Researcher: A phenylalanine sits on a strand in the middle of this site, with acidic residues nearby. The target is a HicB family protein from Legionellales: MLQYKGYIGHAVFDDLNELFFGEIINTQTVITFQATMSHQLKNAFMEAIDNYLKSCEKQLKEPELPLSGQLALTVSPELHRDVFMAAKNSGVSLNVWICSALRHAVCRH

The starting design is a 72-residue minibinder: MSKLEILRAVRREHPDFFAEFFRLIREARIRSGGRGKSSSELLGYMPPRERREMQRMRPRIRELMEEEARRQ

In silico complex, binder last:
């Protein structure tokens, strides 16, 4: 997992085509990078971010801030108890249970 | 044109294809808990329908790159 200026990059190696394909995973804006060798991935990633930021500056646009993956929620005491018990009964942490529920809700649409 | 320049052009011309490719990869990584480093390894974490789709998509990337290279 690559990190630069708060942006997070994931790359996958396509062993059939012998290519590394990369994307930024914590923005809605599609930002991509690629490489033929694994040691080139960090530089390709940083270049893609710097080019994105430079492009925004030239267009006088605010760049999209990277999503941190941290959420702050306030729920009713009743919902808190119900979720706490559901996670306990499922044998997972509160965080794991909530993330699974959020994943289901996102995928339904 | 270099292989990377060809790939860049192909990704630019086929945004929906690569968006779906990466969607399948991301979902497989989530199921794997971050395991699996290659598209081949991640096939094992895909439901059968998605696995078949990925198996068609991987050779399609080569075809698209070959077509792009001939246009240059």
């Amino acid at each position: 997992m690559l990190q630069y200026k708060g942006y997070i990059g994931h790359a996958v190696f396509d062993d059939l085509n012998e290519l590394f394909f990369g994307e930024i995973i914590n923005t809605q804006t599609v930002i991509t990078f690629q490489a033929t060798m694994s040691h080139q991935l960090k530089n390709a990633f940083m270049e893609a971010i710097d080019n994105y930021l430079k492009s925004c500056e030239k267009q006088l646009k605010e760049p999209e801030l990277p999503l941190s993956g941290q959420l702050a929620l306030t729920v009713s005491p009743e919902l808190h108890r119900d979720v706490f018990m559901a996670a306990k009964n499922s044998g997972v942490s509160l965080n794991v249970w909530i993330c699974s529920a959020l994943r289901h809700a996102v995928c339904r649409h | 044109m270099s292989k990377l320049e060809i790939l860049r052009a192909v990704r630019r011309e086929h945004p929906d294809f690569f968006a779906e490719f990466f969607r399948l990869i991301r979902e497989a990584r989530i199921r794997s808990g971050g395991r699996g480093k290659s598209s081949s390894e991640l096939l094992g974490y895909m439901p059968p329908r998605e696995r078949r789709e990925m198996q068609r998509m991987r050779p399609r990337i080569r075809e698209l790159m070959e077509e792009e290279a001939r246009r240059q």

How do they meet?

Modeller: Every structure and outcome here is a computed prediction, not a laboratory measurement. Binder helices 1 and 2 lie across the target's strands around its F21. A binder loop and helix 3 follow target F13 to D15, and helix 4 reaches target D14 to L19.

Researcher: What does F to A at position 21 of the binder do?

Modeller: It is predicted to bind worse. This helix 2 ring rests against the target's own F21, while alanine makes no lasting contact. Losing that aromatic pairing probably explains the drop.

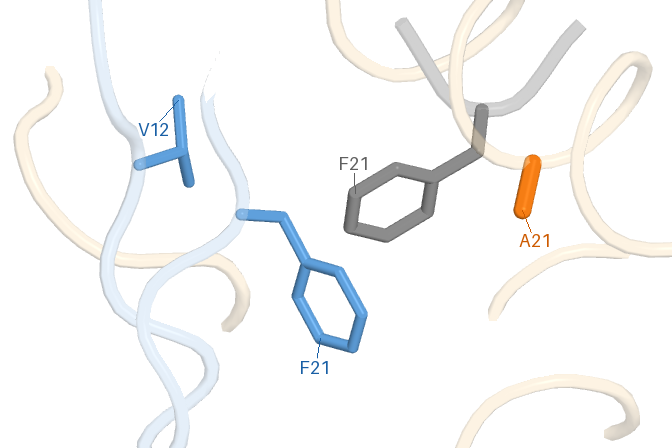
F to A at position 21 near target V12 and F21, with the old side chain gray, the new one orange and target residues blue. In every panel, a dashed line is a polar contact in that particular model; the discussion ignores those that don't recur across predictions.

Researcher: And F to W at position 22, with R to Q at position 62?

Modeller: The pair underperforms in silico. The larger ring on helix 2 keeps target F21, G22 and E23 and adds T32, but glutamine on helix 4 gives up arginine's hydrogen bond to the target's L16 backbone. Either mutation could be responsible.

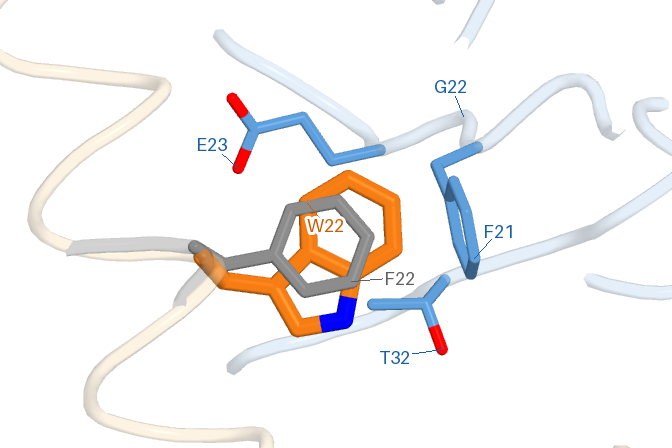
F to W at position 22 by target F21, G22, E23 and T32, with the old binder overlaid on the new pose.

Researcher: What about S to I at position 39?

Modeller: It is predicted to improve binding, and this becomes the working design. On helix 3, isoleucine keeps the backbone hydrogen bond to target F13, trading serine's bonds to target D14 and D15 for packing against D14. Binder L42 also meets target V12. Covering this surface seems worth more than those polar bonds.

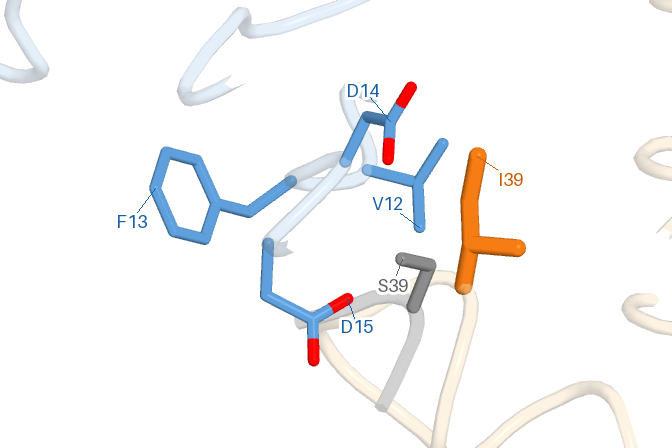
S to I at position 39 beside target V12 through D15.

Researcher: On that background, F to Y at position 22 and R to S at position 58?

Modeller: The predicted effect is neutral, so neither is kept. Tyrosine adds hydrogen bonds to target Q34 and the backbone of G22 and F33. Serine on helix 4 loses arginine's salt bridges to target D14 and D15. A gain and a loss may be cancelling.

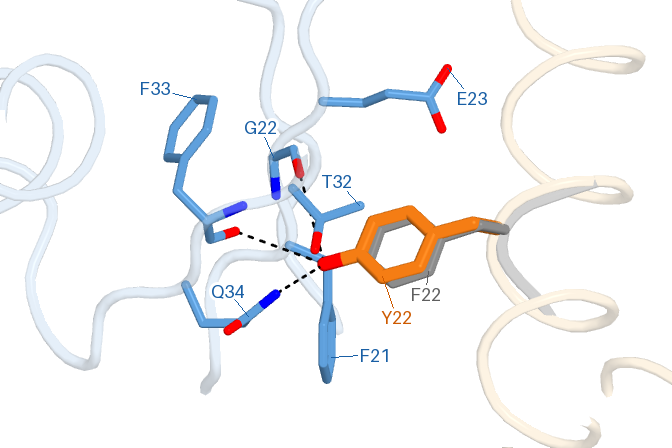
F to Y at position 22 among target F21 through E23 and T32 through Q34.

Researcher: How does K to M at position 37 fare?

Modeller: It is predicted to bind far worse. This loop lysine pairs backbone to backbone with target F13, and with methionine the binder cannot be placed reliably. Methionine could make the same bond, so that contact doesn't explain the result.

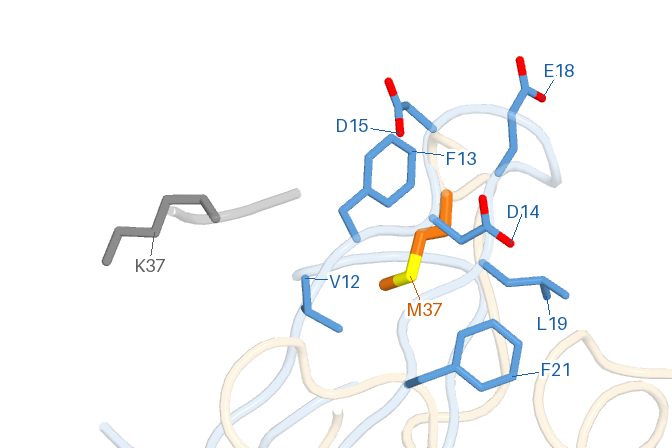
K to M at position 37, overlaid on the earlier pose, near target V12 through D15.

Researcher: R to Q at position 29?

Modeller: The predicted effect is strongly negative. Arginine on helix 2 touches target H10 and forms a salt bridge with target E23. The shorter, neutral glutamine hydrogen-bonds to that histidine but loses the glutamate, suggesting that charge and reach matter here.

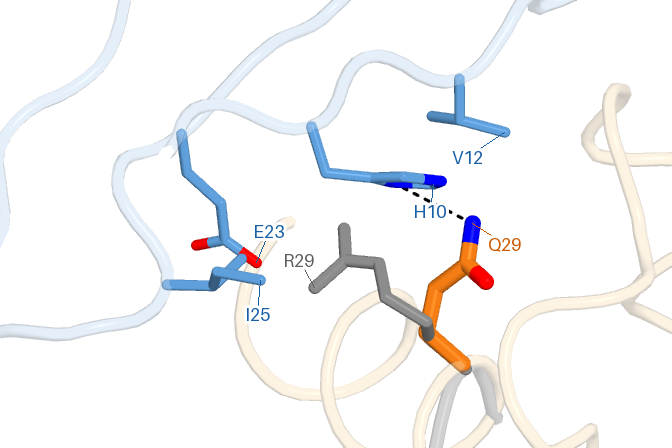
R to Q at position 29 with target H10, V12, E23 and I25.

Researcher: The next step pairs I to V at position 30 with R to K at position 58.

Modeller: It underperforms badly in silico. Lysine keeps the salt bridge to target D15 but not to D14, perhaps because its charged tip spans less than arginine's. Valine on helix 2 loses a faint contact with target C107. Their effects can't be separated.

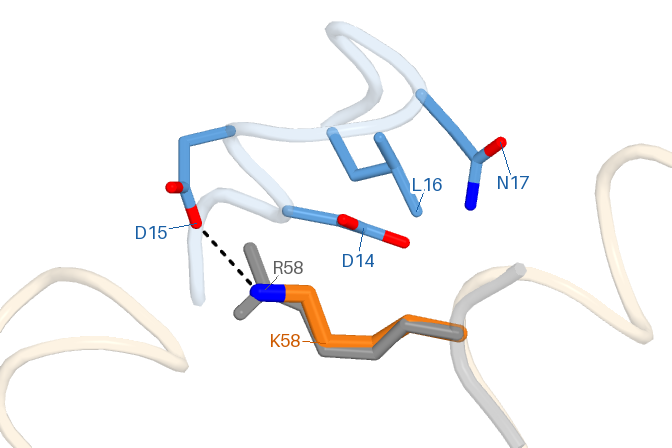
R to K at position 58 facing target D14 through N17.

Researcher: What of S to R at position 40, with R to N at position 58?

Modeller: Predicted binding is about unchanged, and the working design stays. Asparagine replaces the salt bridges from position 58 with a hydrogen bond to target D14. On helix 3, arginine forms a salt bridge to target D15 where serine had a hydrogen bond, so the relocated charge may compensate.

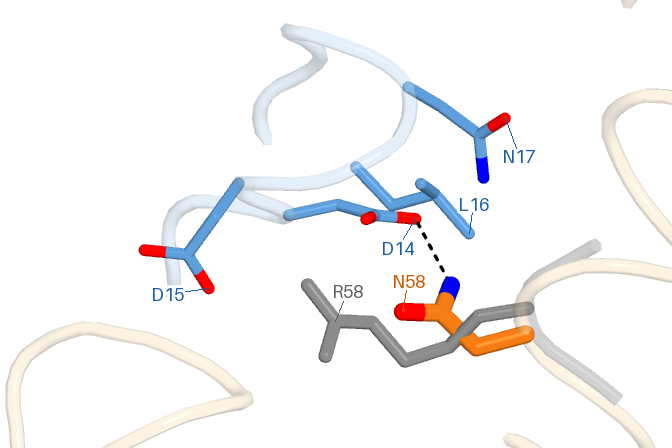
R to N at position 58 facing target D14 through N17.

Researcher: L to V at position 7, together with I to A at position 61?

Modeller: They are predicted to impair binding severely. Leucine on helix 1 spans target L19, F21 and Q34, whereas valine here reaches only L19. On helix 4, alanine just grazes target N17, which isoleucine lay against. Shortening both side chains probably loosens the fit.

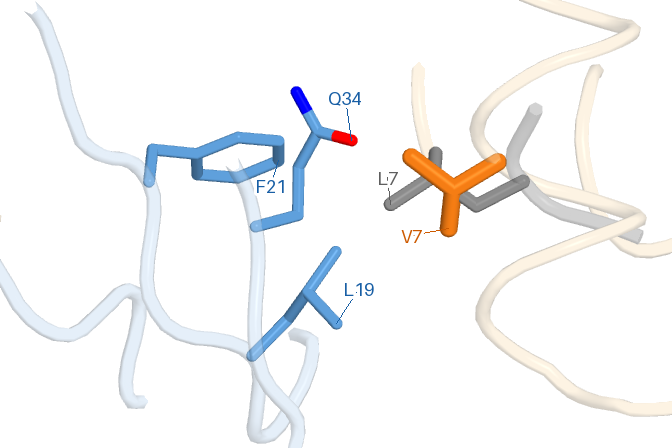
L to V at position 7 opposite target L19, F21 and Q34.

Researcher: And R to H at position 58 alone?

Modeller: That variant is predicted to bind far worse. Histidine still touches target D14 and L16, but the salt bridges and the backbone's hydrogen bond to target N17 disappear. A short, mostly uncharged ring seems a poor partner for this acidic patch.

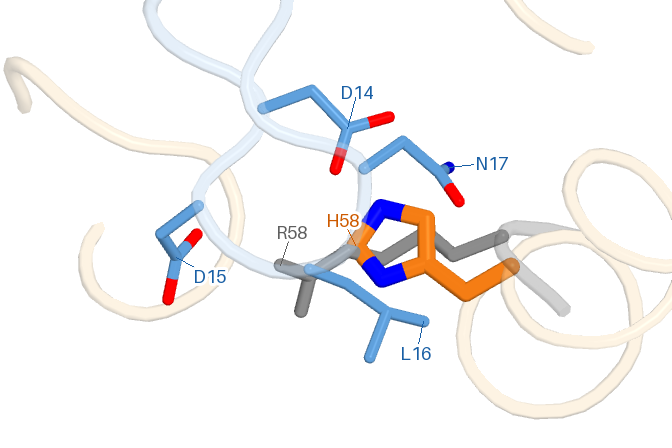
R to H at position 58 facing target D14 through N17.

Researcher: What happens with I to F at position 30?

Modeller: The predicted effect is negative. Isoleucine only brushes target C107, and phenylalanine finds no stable partner. Contacts shift elsewhere, with binder R29 leaving target H10, but they offer no clear cause.

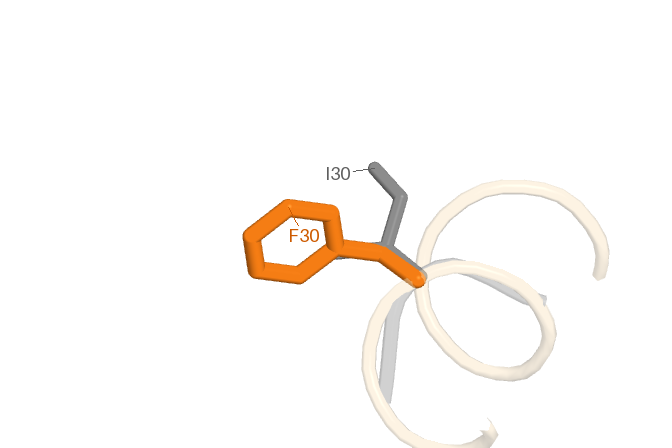
I to F at position 30, with the old binder overlaid on the new pose and no target residue near enough to draw.

Researcher: I to D at position 30, plus R to E at position 31?

Modeller: This underperforms in silico. The faint touch on target C107 goes, and position 31 engages the target neither before nor after. Added negative charge might disfavor an acidic site, but the contacts don't show why.

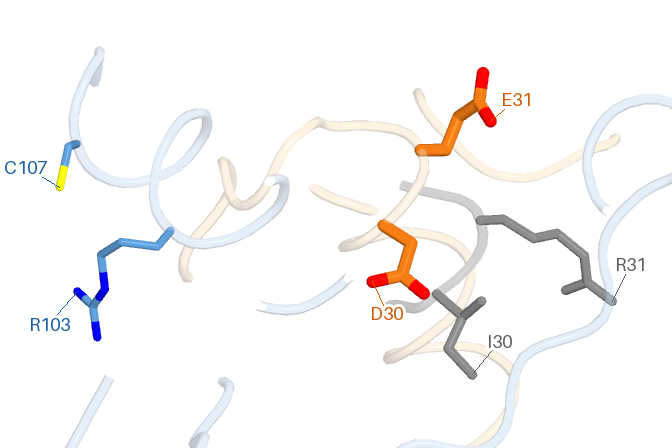
I to D at position 30 and R to E at position 31, with target R103 and C107.

Researcher: How about L to V at position 7 by itself?

Modeller: It is predicted to bind worse. Valine retains target L19, F21 and Q34 this time, though perhaps less snugly. The drop is smaller than when alanine at position 61 came with it, implying that the alanine added a cost.

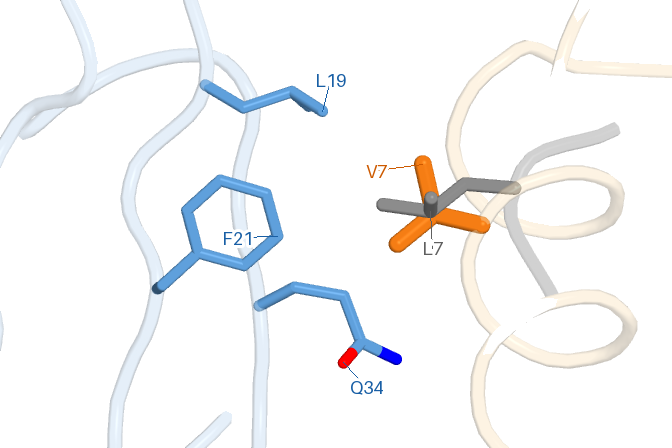
L to V at position 7 beside target L19, F21 and Q34.

Researcher: I to E at position 61 and R to D at position 62?

Modeller: The predicted effect is strongly negative. The original residues lean on target N17 and hydrogen-bond to the target's L16 backbone, while the variant has no dependable bound arrangement. The new acids may be repelled by nearby target D14, D15 and E18.

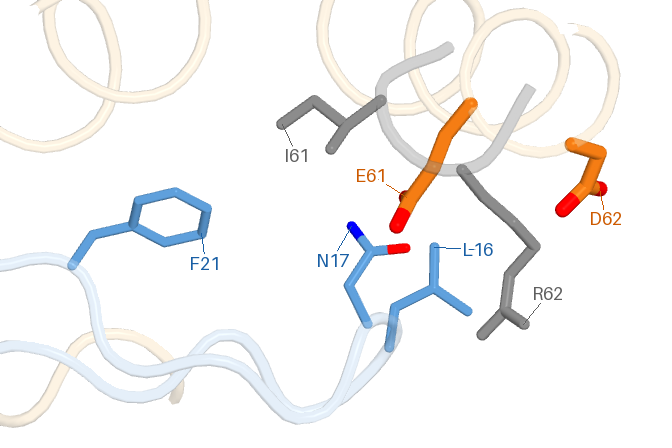
I to E at position 61 and R to D at position 62, overlaid on the earlier pose, near target L16, N17 and F21.

Researcher: Next is I to D at position 30 with K to F at position 37.

Modeller: These are predicted to impair binding greatly. No trustworthy placement emerges to compare with the old contacts to target F13 and C107. Both steps replacing binder K37 end this way, hinting that the lysine matters, though the aspartate may contribute.

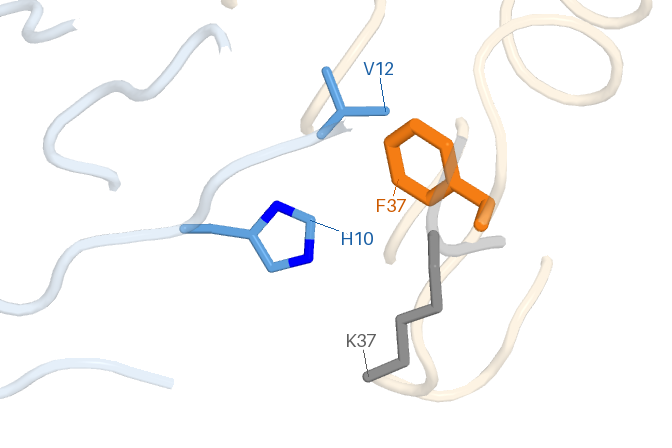
K to F at position 37, overlaid on the earlier pose, near target H10 and V12.

Researcher: L to Y at position 4 and L to F at position 7?

Modeller: Together they underperform in silico. Tyrosine keeps target Q34 but loses A35 and T36, phenylalanine keeps leucine's partners, and binder R11 loses its hydrogen bond to target Q34. The rings may be too bulky for helix 1 to sit as before.

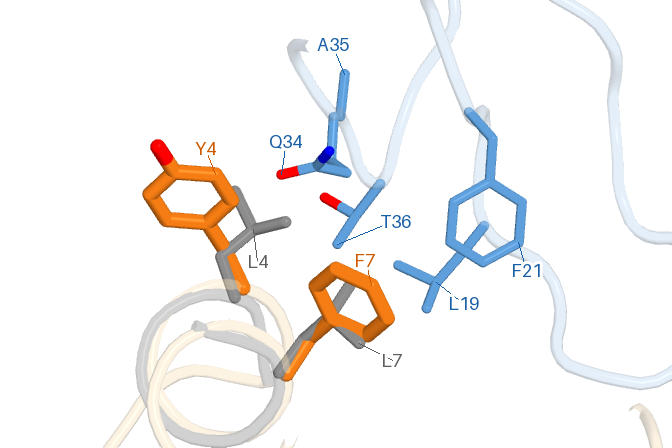
L to Y at position 4 and L to F at position 7, against target L19, F21 and Q34 through T36.

Researcher: What about F to N at position 21 with S to D at position 40?

Modeller: The variant is predicted to bind much worse. Asparagine loses the ring contact with target F21, and aspartate puts a like charge beside target D15, where serine made a hydrogen bond. Both plausibly hurt.

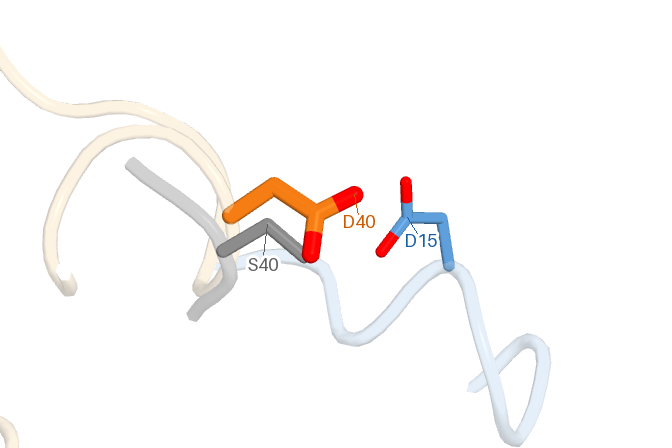
S to D at position 40 next to target D15.

Researcher: And S to T at position 38?

Modeller: It outperforms the working design in silico and is carried forward. Serine in this loop touches target F13, and threonine reaches target D15 as well. Its extra methyl group may fill space or steady the loop.

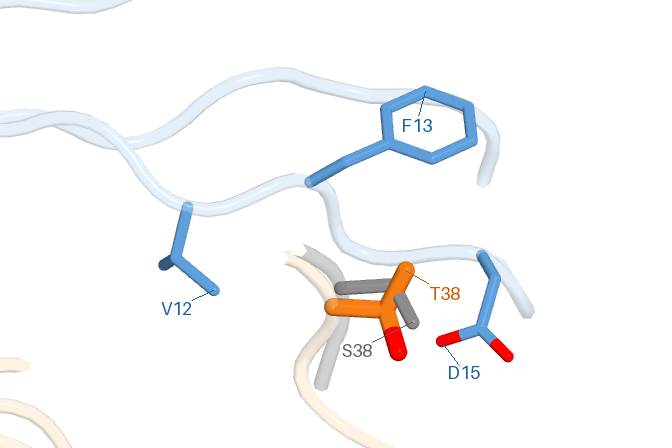
S to T at position 38 alongside target V12, F13 and D15.

Researcher: From there, R to M at position 11 and F to Y at position 22?

Modeller: The pair is predicted to bind better, and both are kept. Methionine on helix 1 drops arginine's hydrogen bonds to target T32 and Q34 but still lies against Q34. Tyrosine keeps the ring contacts and again bonds to target Q34 and the G22 and F33 backbone. Its hydroxyl may take over arginine's polar role, though neither mutation is isolated.

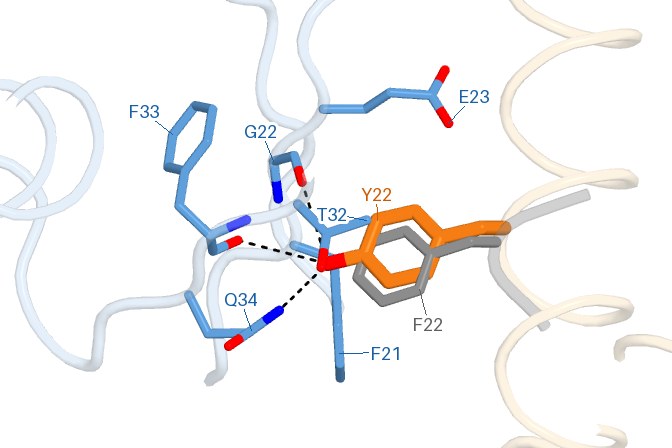
F to Y at position 22 amid target F21 through E23 and T32 through Q34.

Researcher: Which design ranks highest overall?

Modeller: The one with M11, Y22, T38 and I39, which is predicted to bind far better than the start: MSKLEILRAVMREHPDFFAEFYRLIREARIRSGGRGKTISELLGYMPPRERREMQRMRPRIRELMEEEARRQ

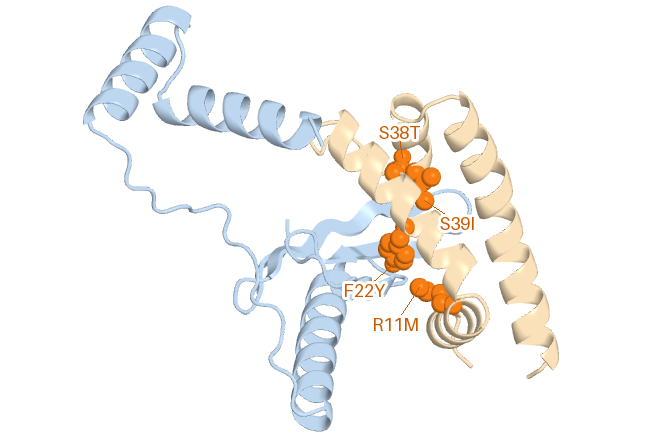
The whole final complex, with the target pale blue, the binder pale orange and side chains that differ from the start as orange spheres.

Researcher: So what does this target want from a binder?

Modeller: The predictions favor hydrophobic cover around target L19, F21 and Q34, from leucines at binder positions 4 and 7 and phenylalanine at 21. Tyrosine at 22, paired with methionine at 11, adds hydrogen bonds to the strands. Along target V12 to D15, they favor backbone pairing from lysine at 37 and isoleucine at 39, with threonine between them. Arginine at 29 suits target E23, and arginine at 58 suits target D14 and D15, although serine or asparagine there breaks even alongside another mutation.

They disfavor shrinking binder positions 7, 21 or 61, placing rings at both 4 and 7, and putting histidine at 58. Replacing binder I30 or K37 also fares poorly, for unclear reasons. Every variant that adds acids is predicted to bind worse, so these are best avoided, especially at binder positions 40, 61 and 62 near the target's own acidic stretch.